Biochemist: A lone phenylalanine sits in a loop at the mostly helical site on our target, a PilT domain protein from Metallosphaera.

The target sequence is: MRVLLDTSFVLPVLGVEVKGTESSLERLSSHEVFFSEISMLEALWVLKKMSKSGTRVDMKRVKEGLLSLSGFKRVKTPLRVFYLARLNQDRHRDMIDLTLYFTALSLNMKFLTLDKELERIDDKGVIIHDLPP

The starting antibody Fv is: VH: QVQLQQSGAEVKKPGSSVKVSCKASGGTVRAPYISWVRQAPGQGLEWMGGINTLLGTANYAQKFQGRVTITADESTSTAYMELSSLRSEDTAVYYCAQRFNFFRYLLYWGKGTLVTVSS VL: SYVLTQPPSASGTPGQRVAISCSGSNSNDGGNSFHWYQQLPGAAPKLLIYSNTIRRSGVPDRFSGSNSGTSASLAISRLQSEDEADYYCAAYDDSTSAHVFGGGTKVTVL

Predicted structure:
Amino acid sequence: MRVLLDTSFVLPVLGVEVKGTESSLERLSSHEVFFSEISMLEALWVLKKMSKSGTRVDMKRVKEGLLSLSGFKRVKTPLRVFYLARLNQDRHRDMIDLTLYFTALSLNMKFLTLDKELERIDDKGVIIHDLPP
Amino acid sequence: QVQLQQSGAEVKKPGSSVKVSCKASGGTVRAPYISWVRQAPGQGLEWMGGINTLLGTANYAQKFQGRVTITADESTSTAYMELSSLRSEDTAVYYCAQRFNFFRYLLYWGKGTLVTVSS
Amino acid sequence: SYVLTQPPSASGTPGQRVAISCSGSNSNDGGNSFHWYQQLPGAAPKLLIYSNTIRRSGVPDRFSGSNSGTSASLAISRLQSEDEADYYCAAYDDSTSAHVFGGGTKVTVL
Repeated sequence: MRVLLDTSFVLPVLGVEVKGTESSLERLSSHEVFFSEISMLEALWVLKKMSKSGTRVDMKRVKEGLLSLSGFKRVKTPLRVFYLARLNQDRHRDMIDLTLYFTALSLNMKFLTLDKELERIDDKGVIIHDLPP
Repeated sequence: QVQLQQSGAEVKKPGSSVKVSCKASGGTVRAPYISWVRQAPGQGLEWMGGINTLLGTANYAQKFQGRVTITADESTSTAYMELSSLRSEDTAVYYCAQRFNFFRYLLYWGKGTLVTVSS
Repeated sequence: SYVLTQPPSASGTPGQRVAISCSGSNSNDGGNSFHWYQQLPGAAPKLLIYSNTIRRSGVPDRFSGSNSGTSASLAISRLQSEDEADYYCAAYDDSTSAHVFGGGTKVTVL
């Protein structure tokens, strides 16, 4: 299966535990896994927020996680996707989720996310919440 | 699913060396870390060392430092463990096991390779 | 060096609860995670519980893990004959980049 990771599934690769991702993380090697630099930027924001709240960020795990991501495939979001995300902003509150969703749709991928609200706009059925066996 | 295929059983004399192979297959994501774990008859699991297959860098348990060499060939998805100066107490089943670099636990295990050291 | 200590054996009858302790030396402070491997007779080890409490996919919910500071525990509720195996706790020592195993606990179903 060709699958684009939402940021919630990138974060554990960088050493940040996210509940509900565990079974999918076990199955990554059975699928063609993609990630976006958009999720990398959002992940940096999450790490910054963790540090400000006093949560320790293990930079050794972050470095090893970044090396692990080099074994996945990086996507380039088509420019028209940013336009599509803006057009649909009133249908979903999270611009990053919309951008990643339309990236997956435009590149003929499934979109792996924990966000169940995004299903409301998923006419093509590309959203999945867990990687199958 | 990732499968780890190990080389066959070996019988060795004291003072010699053994080289065990571990080939990964069935995955679409490169396996970035391979560990070697041994188990003597009736004994527990003992970590020997591992290799980051993306960087080609190995690290070793202190007990085996100087006797063990762990290498990898990314083009064939195969890792190797060589143990030198064999003694009878090196008789064991040698497992390869795989994790992603971001995990701190060994997710996939080979079936093991019996190495018997006898005079 | 960092050491994990387990009891060498534990036993119970079918339907009982068995718990296995794992005590870490003080060199691996409570920020590290404990993992559990099951080794059935004649088989390779397989991951059972990771990160203290998380069951690997396909592991029955009668297996549970817990931790407190430098120690961990694996519990098997509703013990069944197929649970007869060796169980190893494990941790990762970040200072040496080493995987560390306990001595193993043989669980016998009476």

How should I read the results?

Structural biologist: All structures and binding effects here come from prediction, not laboratory measurement. H: and L: mark the antibody's heavy and light chains, target residues have no prefix, and numbering is sequential along each chain. Each design is compared with the parent sequence, the best so far.

Biochemist: What happens with H:L54->F and H:L55->N?

Structural biologist: The pair is predicted to be harmless but no gain, so the parent stays. Both CDR-H2 leucines rest against L67. The larger phenylalanine also reaches S68, while the polar asparagine only grazes L67, so the changes may offset each other.

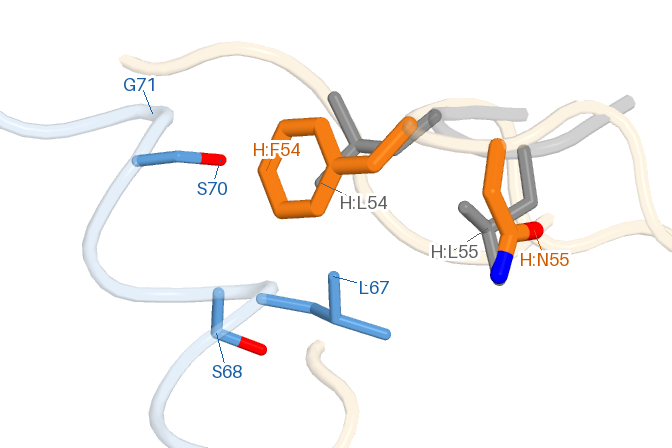
H:L54->F and H:L55->N near L67, S68, S70 and G71, with old side chains gray, new ones orange and target residues blue. Only one of the repeated predictions is pictured each time, with dashes for its possible hydrogen bonds; the discussion ignores those that don't recur across predictions.

Biochemist: And H:R104->S with L:Y50->R?

Structural biologist: The modelled interface deteriorates sharply, leaving no reliable pose. In the parent, H:R104 forms a salt bridge with E64, despite the positive R61 nearby, and L:Y50 lies against E22 and E26, hydrogen bonding to the latter. Serine cannot supply the charge, nor arginine the ring, but either loss could be responsible.

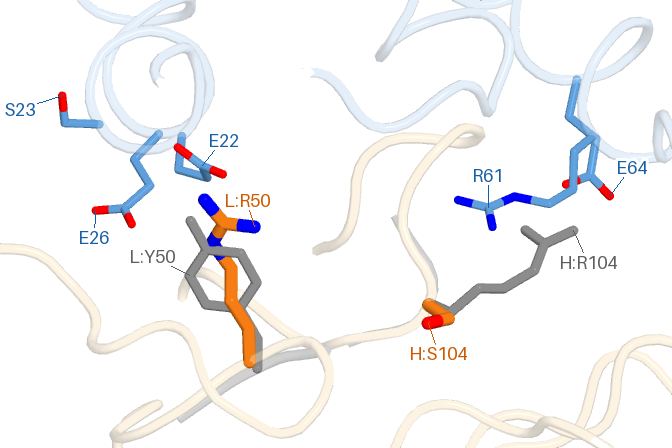
L:Y50->R and H:R104->S overlaid on the parent's pose, with E22, S23, E26, R61 and E64.

Biochemist: What about H:R30->Y and H:F103->W?

Structural biologist: They are predicted to impair binding severely, and the antibody's placement becomes uncertain. H:R30 only brushes S70 and G71, while H:F103 makes a hydrophobic contact with L25. Tryptophan may be too bulky there, though the tyrosine could also be at fault.

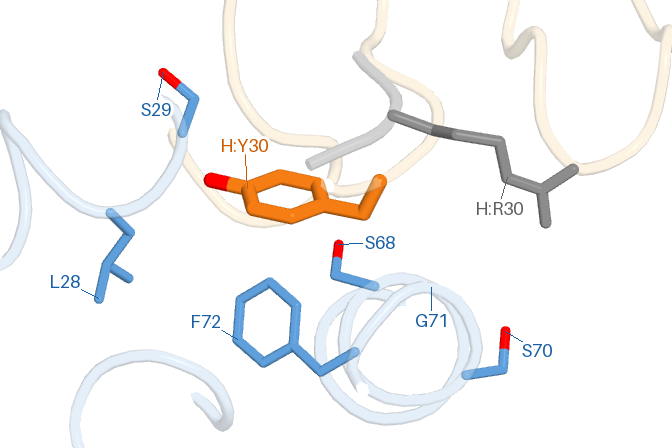
H:R30->Y with L28, S29, S68, S70, G71 and F72.

Biochemist: How do H:V29->Y and H:F102->Y fare?

Structural biologist: That design is far inferior by the score and has no dependable pose. In the parent, H:V29 nestles against S29 and F72, and H:F102 against V13 and S68, with its backbone bonded to R61. Both mutations add size and a hydroxyl at partly hydrophobic spots, which may lack room for them.

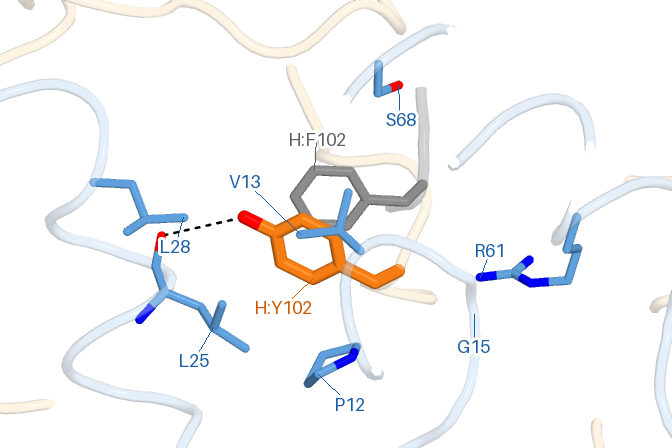
H:F102->Y with P12, V13, G15, L25, L28, R61 and S68.

Biochemist: And H:G27->N alongside L:I54->Y?

Structural biologist: Predicted binding is badly impaired. H:G27 skims S29 and L:I54 leans on E22, but the variant cannot be placed with confidence. Either larger residue might disturb the fit.

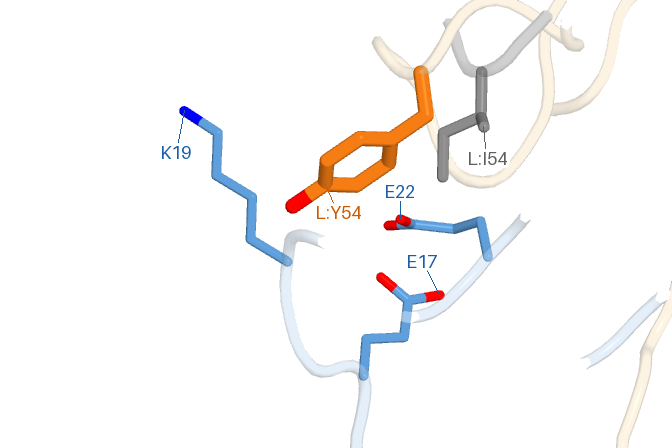
L:I54->Y with E17, K19 and E22.

Biochemist: What do H:F102->L and H:R104->H do?

Structural biologist: The modelled interface deteriorates greatly, with no convincing arrangement left. CDR-H3 gives up both the ring against V13 and the arginine paired with E64. Histidine is shorter and mostly neutral, so it is probably a poor salt bridge partner.

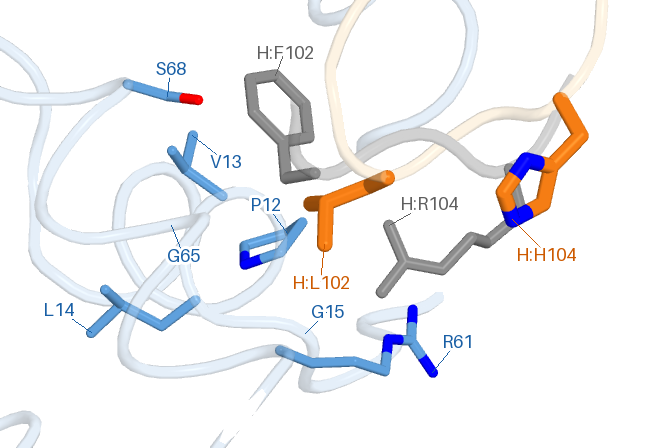
H:F102->L and H:R104->H with P12, V13, L14, G15, R61, G65 and S68.

Biochemist: And H:F102->L alone?

Structural biologist: It is predicted to be very harmful, enough by itself to unsettle the pose. Leucine is also hydrophobic, so the contact with V13 and S68 seems to need phenylalanine's particular size and shape. The tyrosine design is consistent with that, although it carries another mutation.

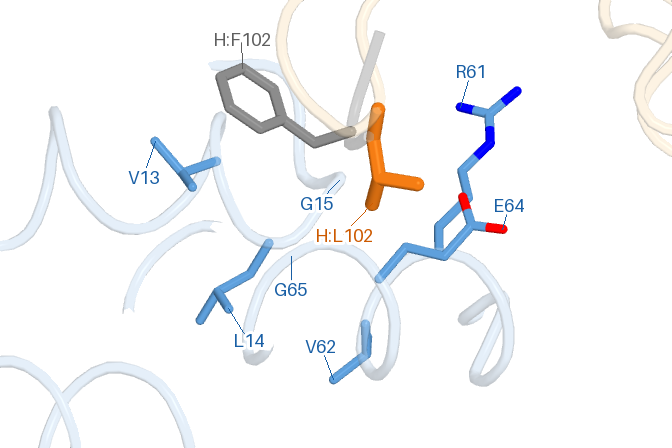
H:F102->L with V13, L14, G15, R61, V62, E64 and G65.

Biochemist: How about H:G27->D?

Structural biologist: The design is much inferior by the score, and its position is unresolved. Losing a faint contact with S29 hardly explains that. Glycine may permit a backbone shape in CDR-H1 that aspartate and asparagine disfavor, just where H:T28 hydrogen bonds to the backbone of S29 and H31.

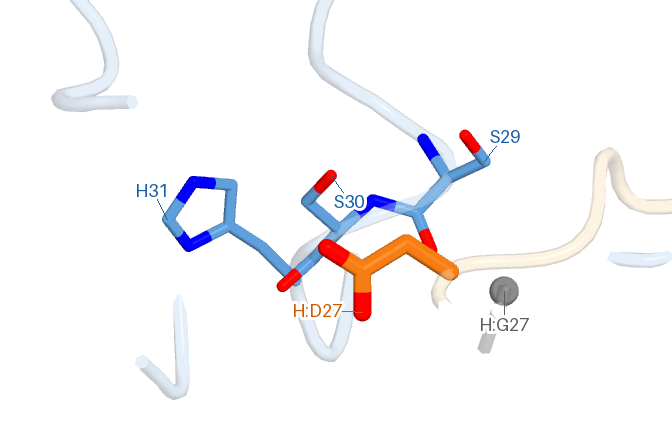
H:G27->D overlaid on the parent's pose, with S29, S30 and H31.

Biochemist: And next door, H:G26->N?

Structural biologist: This too is predicted to impair binding heavily, without a trustworthy pose. The glycine only grazes S29, so loop geometry is again a likelier cause than a lost contact.

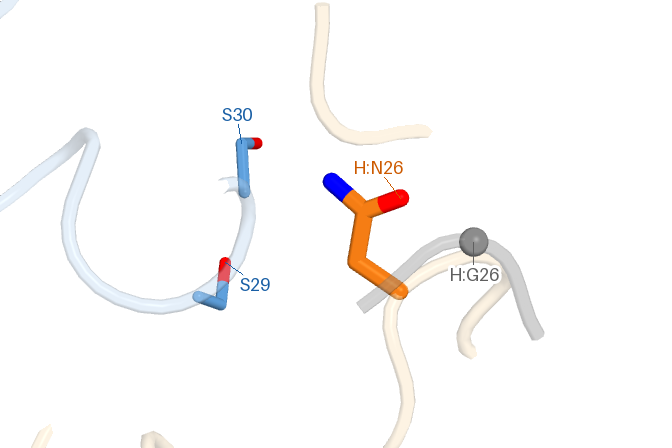
H:G26->N with S29 and S30.

Biochemist: What comes of L:Y50->R with L:D94->P?

Structural biologist: The modelled interface deteriorates drastically, and no clear pose emerges. Arginine might seem suited to E22 and E26, but it removes the tyrosine ring lying against them. Proline could separately distort CDR-L3, where the backbone of L:D94 hydrogen bonds to K60.

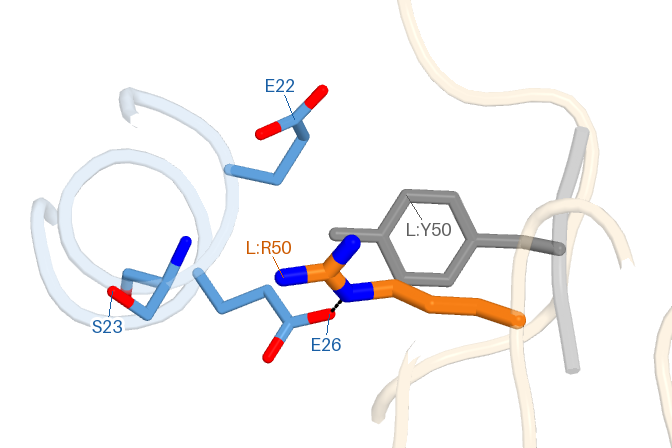
L:Y50->R with E22, S23 and E26.

Biochemist: And H:G27->N with L:Y50->A?

Structural biologist: The pair is predicted to be harmful, and the placement is again doubtful. Alanine cannot replace the tyrosine's packing or its bond to E26, but the glycine beside S29 changes too, so the blame cannot be assigned. We still have the starting sequence as parent.

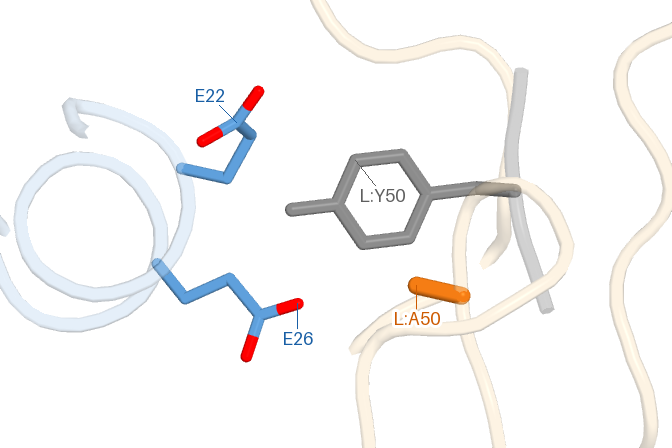
L:Y50->A with E22 and E26.

Biochemist: What about H:P32->L and L:G31->K?

Structural biologist: The modelled interface improves, and this becomes the parent sequence. The leucine loses proline's slight touch on S68, while the lysine just reaches the oppositely charged D58, where glycine had no steady contact. H:A31 now rests on S68, and H:F102 no longer does. The loops may settle differently, but these contacts do not clearly explain the gain.

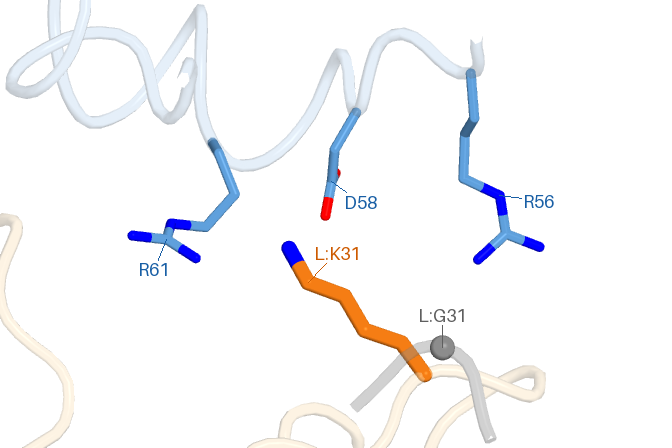
L:G31->K with R56, D58 and R61.

Biochemist: What does H:N101->T do?

Structural biologist: It is predicted to improve binding greatly and is carried forward. In this parent, the asparagine only skims E64 and S68, whereas threonine hydrogen bonds to S68. Elsewhere, H:T28 gains a bond to the L28 backbone, H:V29 meets L28, and H:L54 meets S68. The compact, branched side chain probably presents its hydroxyl well and lets the other heavy chain loops sit more snugly.

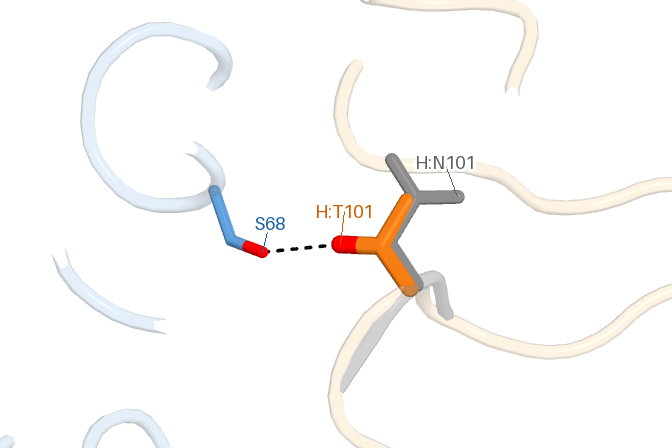
H:N101->T with S68.

Biochemist: And L:N32->I with L:S97->D?

Structural biologist: This design is superior by the score and becomes the parent sequence. Position L:32 has no lasting target contact before or after. L:S97 has none in the preceding parent either, but aspartate forms a salt bridge with K60. H:L55 also regains L67, and L:K31 no longer sits near the like-charged R56, though H:Y108 loses its bond to the E26 backbone. The charge pair is a plausible cause, but it is not tested alone.

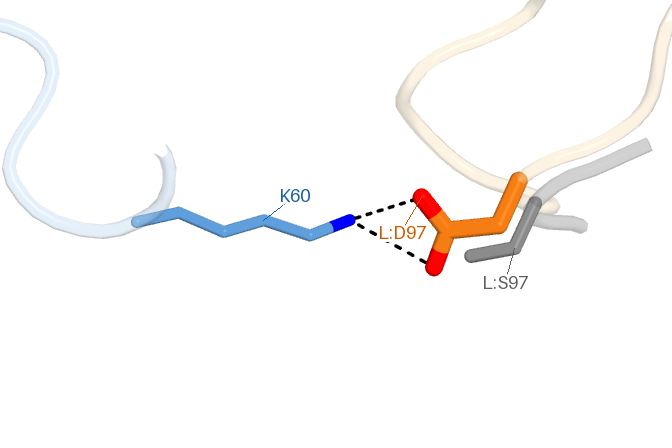
L:S97->D with K60.

Biochemist: How do H:A31->S and H:L55->I compare?

Structural biologist: Predicted binding is about level, so neither is kept. Serine retains alanine's contact with S68 and adds a hydrogen bond to its backbone, while isoleucine loses leucine's hold on L67. A gain and a loss might cancel.

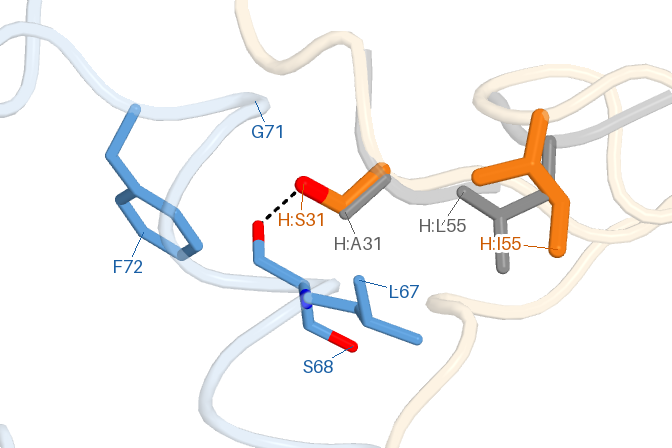
H:A31->S and H:L55->I with L67, S68, G71 and F72.

Biochemist: And H:A31->S with L:T53->S?

Structural biologist: They are predicted to be harmless, with no real benefit, and the parent stands. The bond to the S68 backbone reappears, and neither residue at L:53 steadily contacts the target. So that bond seems worth little even with H:L55 intact, perhaps because it merely replaces bonds to water.

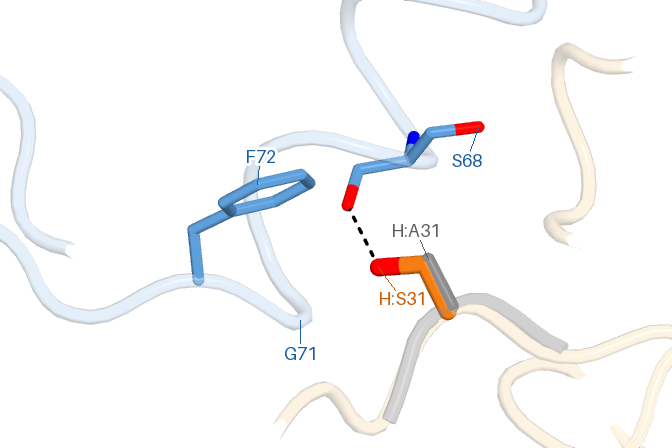
H:A31->S with S68, G71 and F72.

Biochemist: Which design comes out best overall?

Structural biologist: The one carrying H:P32->L, H:N101->T, L:G31->K, L:N32->I and L:S97->D. It is far superior to the start by the score, and its predicted interface is confident.

Its sequence is: VH: QVQLQQSGAEVKKPGSSVKVSCKASGGTVRALYISWVRQAPGQGLEWMGGINTLLGTANYAQKFQGRVTITADESTSTAYMELSSLRSEDTAVYYCAQRFTFFRYLLYWGKGTLVTVSS VL: SYVLTQPPSASGTPGQRVAISCSGSNSNDGKISFHWYQQLPGAAPKLLIYSNTIRRSGVPDRFSGSNSGTSASLAISRLQSEDEADYYCAAYDDSTDAHVFGGGTKVTVL

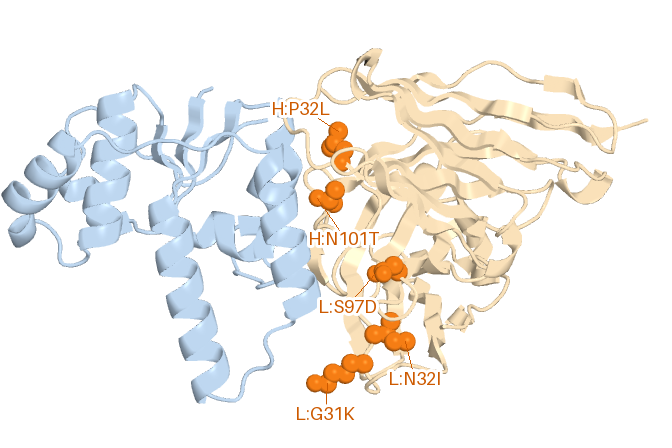
The final complex, with the target pale blue, the antibody pale orange and side chains that differ from the start as orange spheres.

Biochemist: So what does this target want from a binder?

Structural biologist: The predictions favor a well-fitted hydrophobic center: phenylalanine at H:102 against V13 and F72, H:F103 against L25, H:F100 and H:V29 against L28, and H:L55 against L67. Threonine suits H:101, where it bonds to S68, and H:28, where it bonds to the backbone of L28, S29 and H31.

Around that center, they favor complementary charges, H:R104 for E64 and L:D97 for K60, with L:Y50 and L:S57 hydrogen bonding to E26. The clearest things to avoid are leucine at H:102, asparagine at H:26 and aspartate at H:27, each predicted to be very harmful alone. Replacing L:Y50 or H:R104, or enlarging H:V29 or H:F103, also looks risky, though that evidence comes only from paired mutations.